User: The target is a bacterial HTH gntR-type domain-containing protein.

Target sequence: MITIDYTSRLPLYEQIVERFQMLIIKGILPSGSQMPSVRALAVDLALNPNTIQKAYSMLEQQGYIFSVKGRGNFVADVHTQICEKQNRCKADLKELVSHARELDISEEECHRLIEEIYHTEVSHD

Starting nanobody, numbered sequentially: QLQLVESGGGLVQAGGSMRLSCAASRNVSTWILGWHRQAPGKQRELVAKIYGNVGEYADSVKGRFTISRDNTKNTVYLQMNSLKVEDTAVYYCAAYSILLGEEYWGQGTQVTVSS

Backbone model:
């Protein structure tokens, strides 16, 4: 599971966005649950509230959360977002495999690489 | 750092009820809180967890156990009803930081259900 890495070159607000996207997609934060307040999360992470506000604005624009005036931010139903991420991943995979074929990487080696990934132990966290 | 202290365990007769409490040493309002248990000779298993206002339960305890939290007291509760001998275990409080991936455990409290 992806976590925040203060030593990464990736901006912290982008890491927060990616982390919440995956928590929501995997159902760890279920649809309809309330997001932490900007202030509470900023204190918890020792970050500027503006960083959290930017991350929440991006999540709302992408349809992962929605605001309810006077009540805060809530996790949206993300069935569409899951499908779109899967479709994008499949398209990227096809392009990558096409490039691999042009480099004379065999179908057998591609299958071996896929088997390697799918037989890697999955984290329980 | 975070300390978790469980209380409320003990001996209870089958069919009875018991409430476990777990106090956290700091604010955990943004964390996932939960209860796990480990019976003798068995692996530790998730019993219930709560995030915000949403609880999730193991199938073996659905309808009998209720998890709740009081963020003003930094405390999570497990109300256990209709207890069975099979519920006998050491119960552990756990807290998980969703963004940092940090996980903390209490020392455990023994629950013994006698027939």
């Amino acid at each position: 599971m992806i976590t925040i890495d203060y030593t990464s070159r990736l901006p912290l607000y982008e890491q927060i966005v990616e982390r919440f996207q995956m928590l929501i997609i995997k159902g760890i934060l279920p649809s309809g649950s309330q997001m932490p307040s900007v202030r509470a999360l900023a204190v918890d992470l020792a970050l500027n509230p503006n960083t959290i506000q930017k991350a929440y604005s991006m999540l709302e624009q992408q349809g992962y959360i929605f605001s309810v005036k006077g009540r805060g931010n809530f996790v949206a139903d993300v069935h569409t977002q899951i499908c779109e991420k899967q479709n994008r991943c499949k398209a990227d995979l096809k392009e990558l495999v096409s490039h691999a074929r042009e480099l004379d990487i065999s179908e057998e080696e591609c299958h071996r690489l896929i088997e390697e990934i799918y037989h890697t132990e999955v984290s329980h966290d | 750092q975070l300390q978790l202290v469980e209380s409320g365990g003990g001996l209870v007769q089958a069919g009875g009820s018991m409430r476990l409490s777990c106090a956290a040493s700091r604010n955990v309002s943004t964390w996932i809180l939960g209860w796990h248990r480990q019976a003798p000779g068995k692996q530790r298993e998730l019993v219930a967890k709560i995030y915000g206002n949403v609880g999730e339960y193991a199938d073996s305890v659905k309808g009998r156990f209720t998890i709740s939290r009081d963020n003003t007291k930094n405390t999570v509760y497990l109300q256990m009803n209709s207890l069975k001998v099979e519920d006998t275990a050491v119960y552990y409080c756990a807290a998980y930081s969703i963004l940092l991936g940090e996980e903390y455990w209490g020392q455990g409290t023994q629950v013994t259900v006698s027939s």

Reply: The structures and binding effects described here, however plausible, are predictions rather than measurements.

User: In the first trial, does W31H with L100S reduce binding to the target?

Reply: Yes, it reduces predicted binding. Originally, W31 in the binder's CDR1 hydrogen-bonds to target D44, and L100 in CDR3 rests against target Y6 and L45. The variant cannot be placed reliably. Serine probably covers that hydrophobic patch poorly, but either substitution could be responsible.

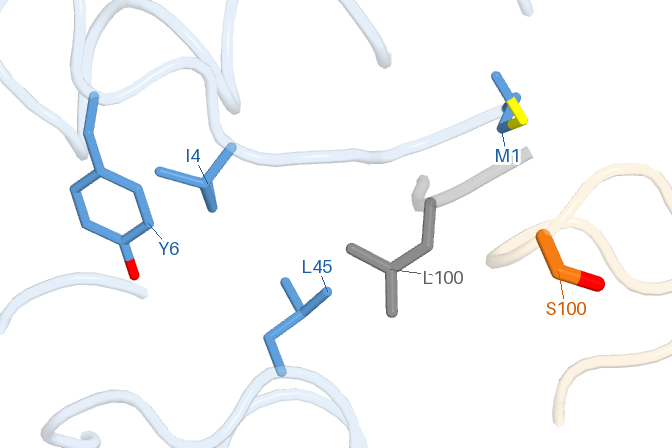
L100S is shown with target M1, I4, Y6 and L45, with the old side chain gray, the new one orange and target residues blue. Each close-up shows one of several predicted models, with close polar atoms joined by dashes; the description keeps to bonds found in a majority of the models.

User: Does the W31R, L99E variant hold on more tightly?

Reply: Seemingly not; its modelled grip loosens. Binder L99, in CDR3, nestles among target R19, F20, L41 and L45, and its backbone hydrogen-bonds to that of target I4. The variant's position is uncertain. Burying a charge in this largely oily pocket is probably costly, though replacing W31 may also matter.

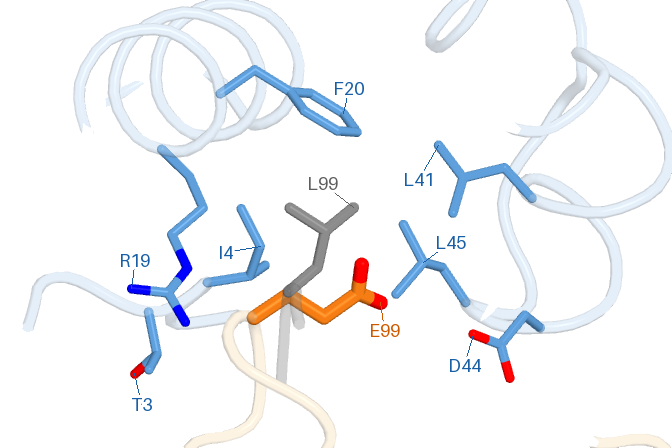
L99E, laid onto the earlier design's pose, is shown with target I4, R19, F20, L41 and L45.

User: Does L99V alone hurt binding?

Reply: Yes, it is predicted to hurt, and no dependable binding arrangement emerges. Valine is hydrophobic too, but shorter and branched nearer the backbone, which suggests the pocket needs leucine's reach and shape.

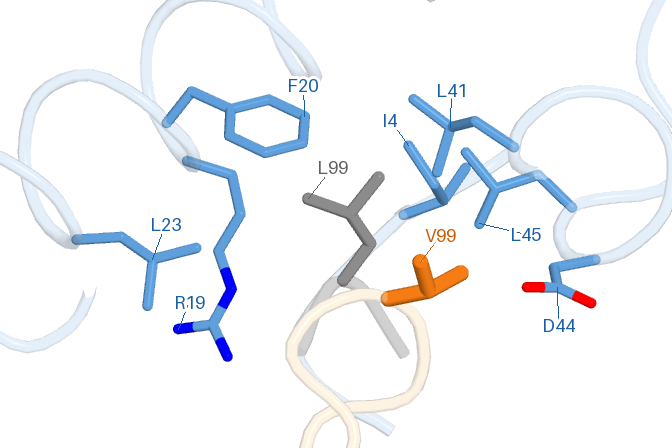
L99V is shown with target I4, R19, F20, L41 and L45.

User: Does V54D with G101Y make this a better binder?

Reply: No, a worse one in the predictions. Binder V54, in CDR2, lies against target S33, while G101, in CDR3, grazes target T3. The new contacts cannot be assigned with confidence, so either the added charge or the added bulk might be the cause.

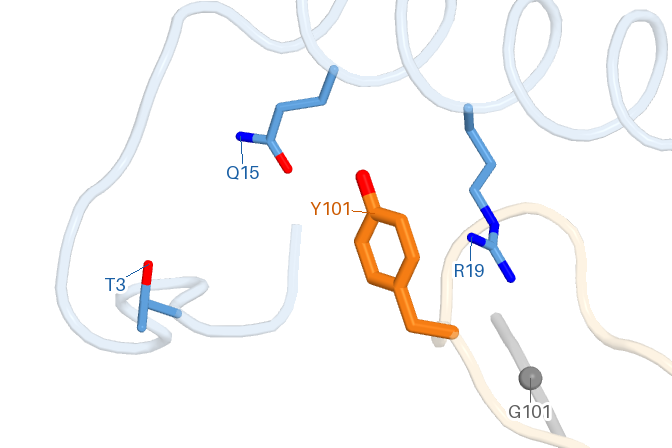
G101Y is shown with target T3, Q15 and R19.

User: Does I32F with L99N reduce binding?

Reply: Yes, computed binding falls, so the start remains the best design so far. Binder I32, in CDR1, only brushes target I28, and the variant has no reliable placement. A polar asparagine in L99's pocket is a plausible cause, though this trial does not isolate it.

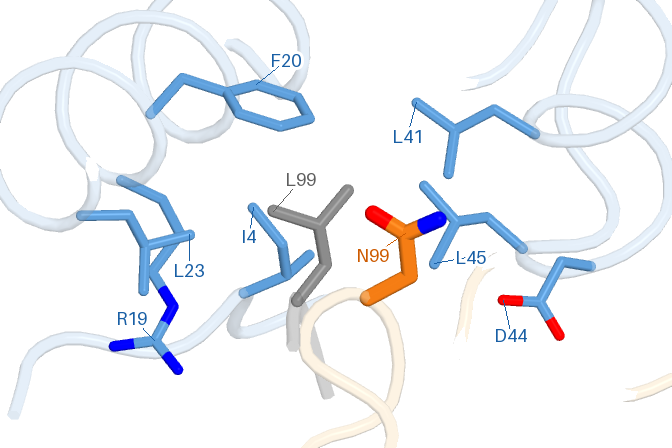
L99N, laid onto the earlier design's pose, is shown with target I4, R19, F20, L41 and L45.

User: Does the Y51W, E56Q variant hold on more tightly?

Reply: Seemingly yes, with a large predicted gain. In CDR2, binder Y51 rests on target L29; W51 keeps that contact, reaches target P36 and hydrogen-bonds to target S33. Binder E56 skims target G27, and Q56 also brushes target I28 and P30. The broader indole ring may suit this target loop better, although removing a charge could contribute. Both substitutions carry forward.

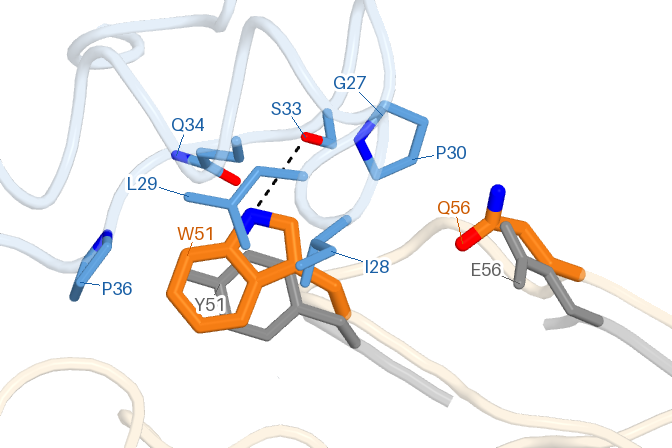
Y51W and E56Q are shown with target G27, I28, L29, P30, S33 and P36.

User: Does N53D hurt binding?

Reply: No, predicted binding is essentially unchanged. Neither side chain at this CDR2 position touches the target consistently, which may explain the tolerance. The best design so far keeps N53.

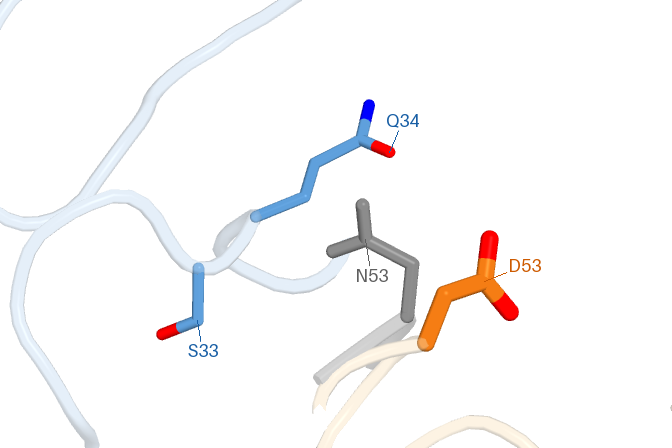
N53D is shown with target S33 and Q34.

User: Does S97R make this a better binder?

Reply: Yes, the predictions say it does. Binder S97, in CDR3, has no lasting target contact, whereas R97 forms a salt bridge with target D44 and hydrogen-bonds to its backbone. Binder W31 loses its hydrogen bond to that aspartate, but arginine's reach and positive charge apparently outweigh the loss. S97R carries forward.

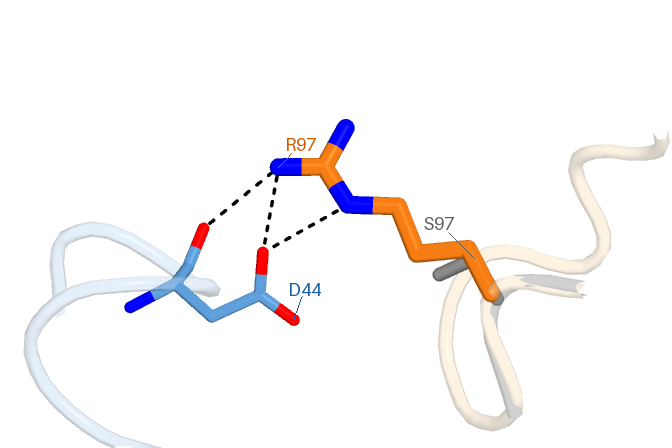
S97R is shown with target D44.

User: Does V54S with L99T reduce binding?

Reply: Yes, it reduces modelled binding. Binder V54 sits against target P30 and S33, which S54 hardly reaches. Binder T99 still meets target F20 and L45, but loses leucine's packing with target I4, I16 and R19 and its backbone bond to I4. Elsewhere, binder W31 regains its bond to target D44 and binder I98 meets target L23. Those gains seem insufficient to offset two smaller, more polar side chains.

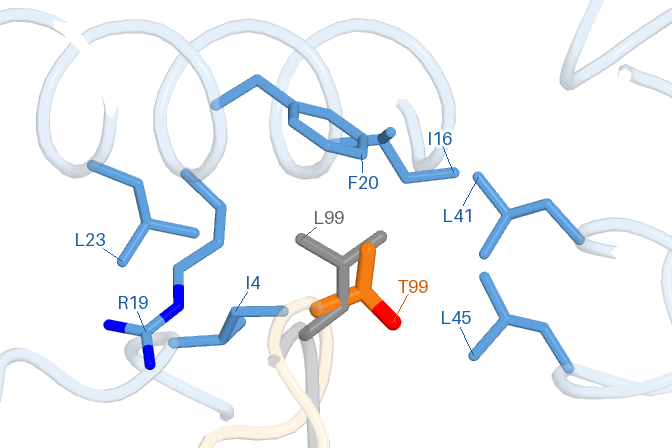
L99T is shown with target I4, I16, R19, F20 and L45.

User: Does the W31N, I98V variant hold on more tightly?

Reply: Seemingly yes; its computed grip tightens. Binder W31 only grazes target D44, and N31 makes no consistent contact. In CDR3, I98 leans on target F20, whereas V98 leans on target L23 and hydrogen-bonds through its backbone to target R19. Binder Y96 also gains a bond to R19, and binder L100 reaches target I4. Smaller side chains may let CDR3 settle better, but neither substitution is tested alone. Both join the best design so far.

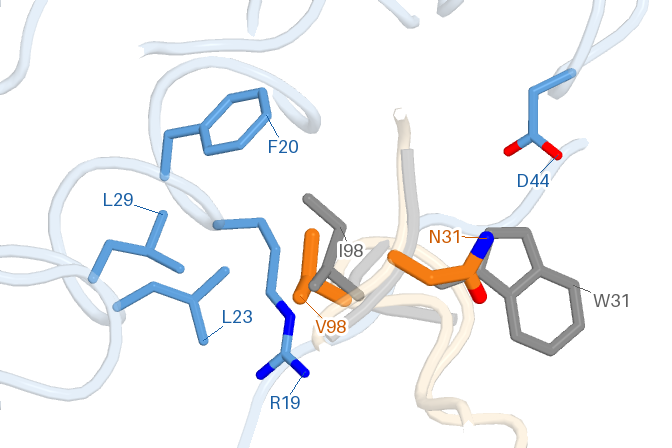
I98V and W31N are shown with target R19, F20, L23, L29 and D44.

User: Does S29G with R97L hurt binding?

Reply: Yes, it hurts predicted binding badly. Binder L97 loses arginine's salt bridge and hydrogen bond to target D44, and G29, in CDR1, loses serine's faint touch on target P36 and A40. Binder V98 and L100 also lose packing, though W51 and Y96 gain contacts. The missing charge pair is a likely cause, with glycine's flexibility possibly adding to it.

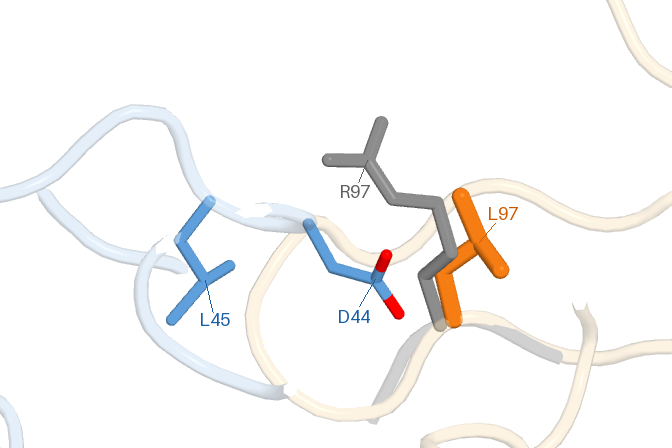
R97L is shown with target D44 and L45.

User: Does N53D with L99F make this a better binder?

Reply: No, it is expected to be a worse one. Binder N53 now hydrogen-bonds to the backbone of target Q34, while D53 merely brushes target S33 and Q34, so the earlier tolerance may not apply. Binder F99 keeps leucine's contacts, but Y96 loses its bond to target R19 and L100 leaves target I4. The larger ring may disturb its neighbors, though either substitution could contribute.

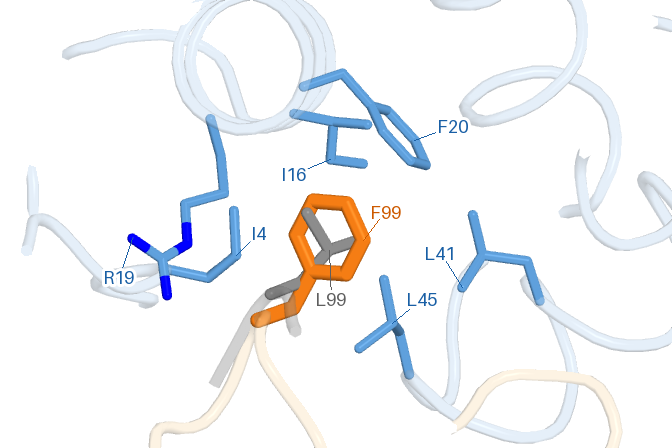
L99F is shown with target I4, I16, R19, F20, L41 and L45.

User: Does I32L with R97P reduce binding?

Reply: Yes, predicted binding drops sharply. Binder P97 loses the bonds to target D44 and only grazes target M1. Binder I32 rests on target L29, whereas L32 just skims target I28. Binder Y96 and V98 also lose their bonds to target R19, and V98 leaves target L23. Besides removing the charge, proline may distort CDR3, although I32L could share the blame.

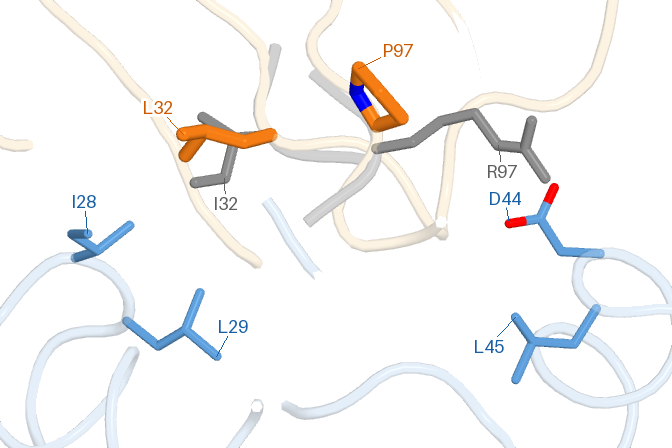
R97P and I32L are shown with target I28, L29, D44 and L45.

User: Does the S29P, L99F variant hold on more tightly?

Reply: Seemingly not; its modelled grip loosens greatly. Binder P29 presses on target A40, which serine only brushes, and F99 retains leucine's contacts. Binder W51 gains a bond to the backbone of target Q34, while L100 again leaves target I4. These contacts do not explain so large a decline.

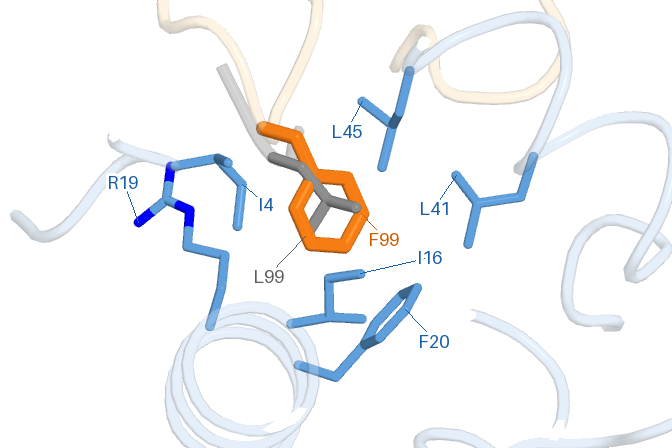
L99F is shown amid target I4, I16, R19, F20, L41 and L45.

User: Does T30S with L100F hurt binding?

Reply: Yes, it hurts computed binding. Binder T30, in CDR1, fits against target P36, A40, L41 and D44, of which S30 keeps only D44. Binder F100 adds target Y6 to leucine's contacts with target I4 and L45. Losing threonine's methyl group may cost more than the ring offers, but the effects are not separated.

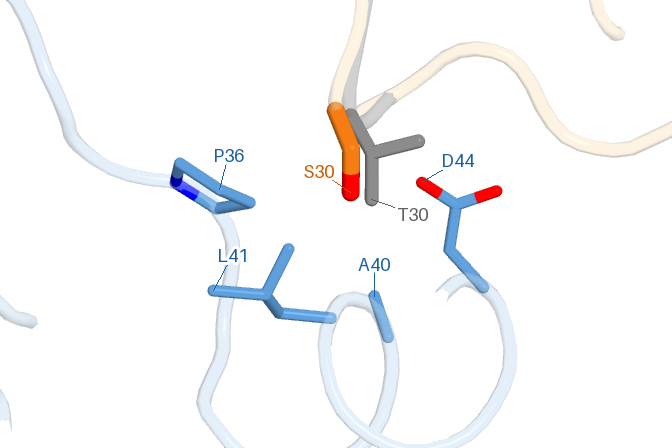
T30S is shown with target P36, A40, L41 and D44.

User: Does G55A make this a better binder?

Reply: No, it is predicted to be about the same. Neither residue at this CDR2 position engages the target steadily. Binder W51 gains contacts with target S33 and M35, while Q56 loses its packing against target P30 and L100 against target I4, perhaps cancelling out. G55 stays.

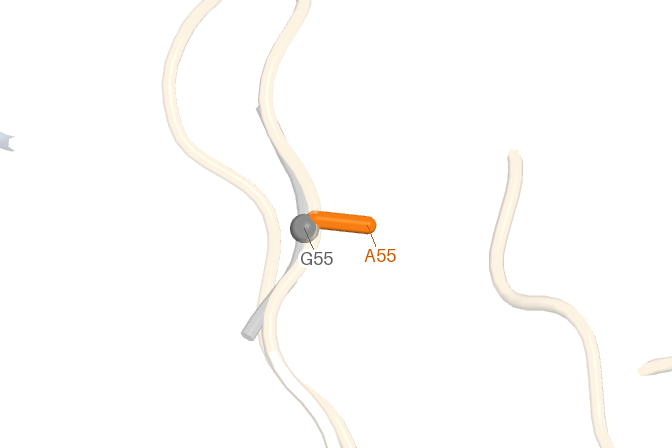
G55A is shown with no target residue close enough to draw.

User: Which design is best overall?

Reply: The one carrying W31N, Y51W, E56Q, S97R and I98V. It is predicted to bind far better than the start, with a confidently modelled interface.

Its sequence: QLQLVESGGGLVQAGGSMRLSCAASRNVSTNILGWHRQAPGKQRELVAKIWGNVGQYADSVKGRFTISRDNTKNTVYLQMNSLKVEDTAVYYCAAYRVLLGEEYWGQGTQVTVSS

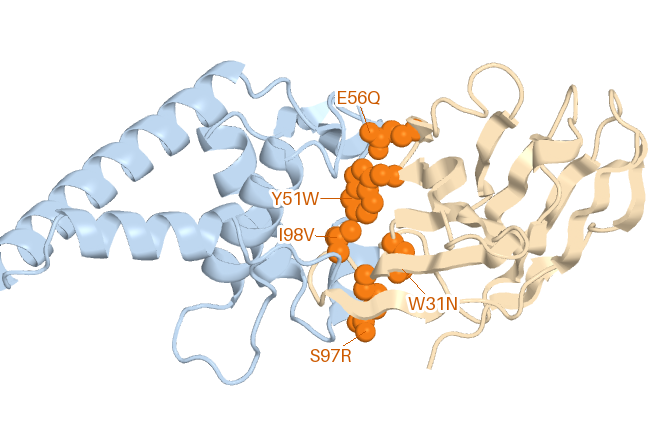
The whole final complex is shown with the target pale blue, the binder pale orange and side chains that differ from the start as orange spheres.

User: What does this target want from a binder?

Reply: The predictions favor a CDR3 with leucine at 99, filling the pocket of target I4, I16, R19, F20, L41 and L45, and arginine at 97, pairing with target D44. Alongside them, binder Y96 and the backbone of V98 hydrogen-bond to target R19, and binder L100 covers target I4 and L45.

In CDR2, they favor a broad aromatic at 51 against target L29, P30 and P36, tested only together with Q56. Binder V54 adds packing, and N53 bonds to the target backbone. In CDR1, they favor keeping the branched T30 and I32, while position 31 need not be large.

They disfavor shorter, polar or charged side chains at binder position 99, and both variants with phenylalanine there also fare worse. Variants that remove R97 or trim T30 or V54 lose predicted binding too, though that evidence comes from paired substitutions.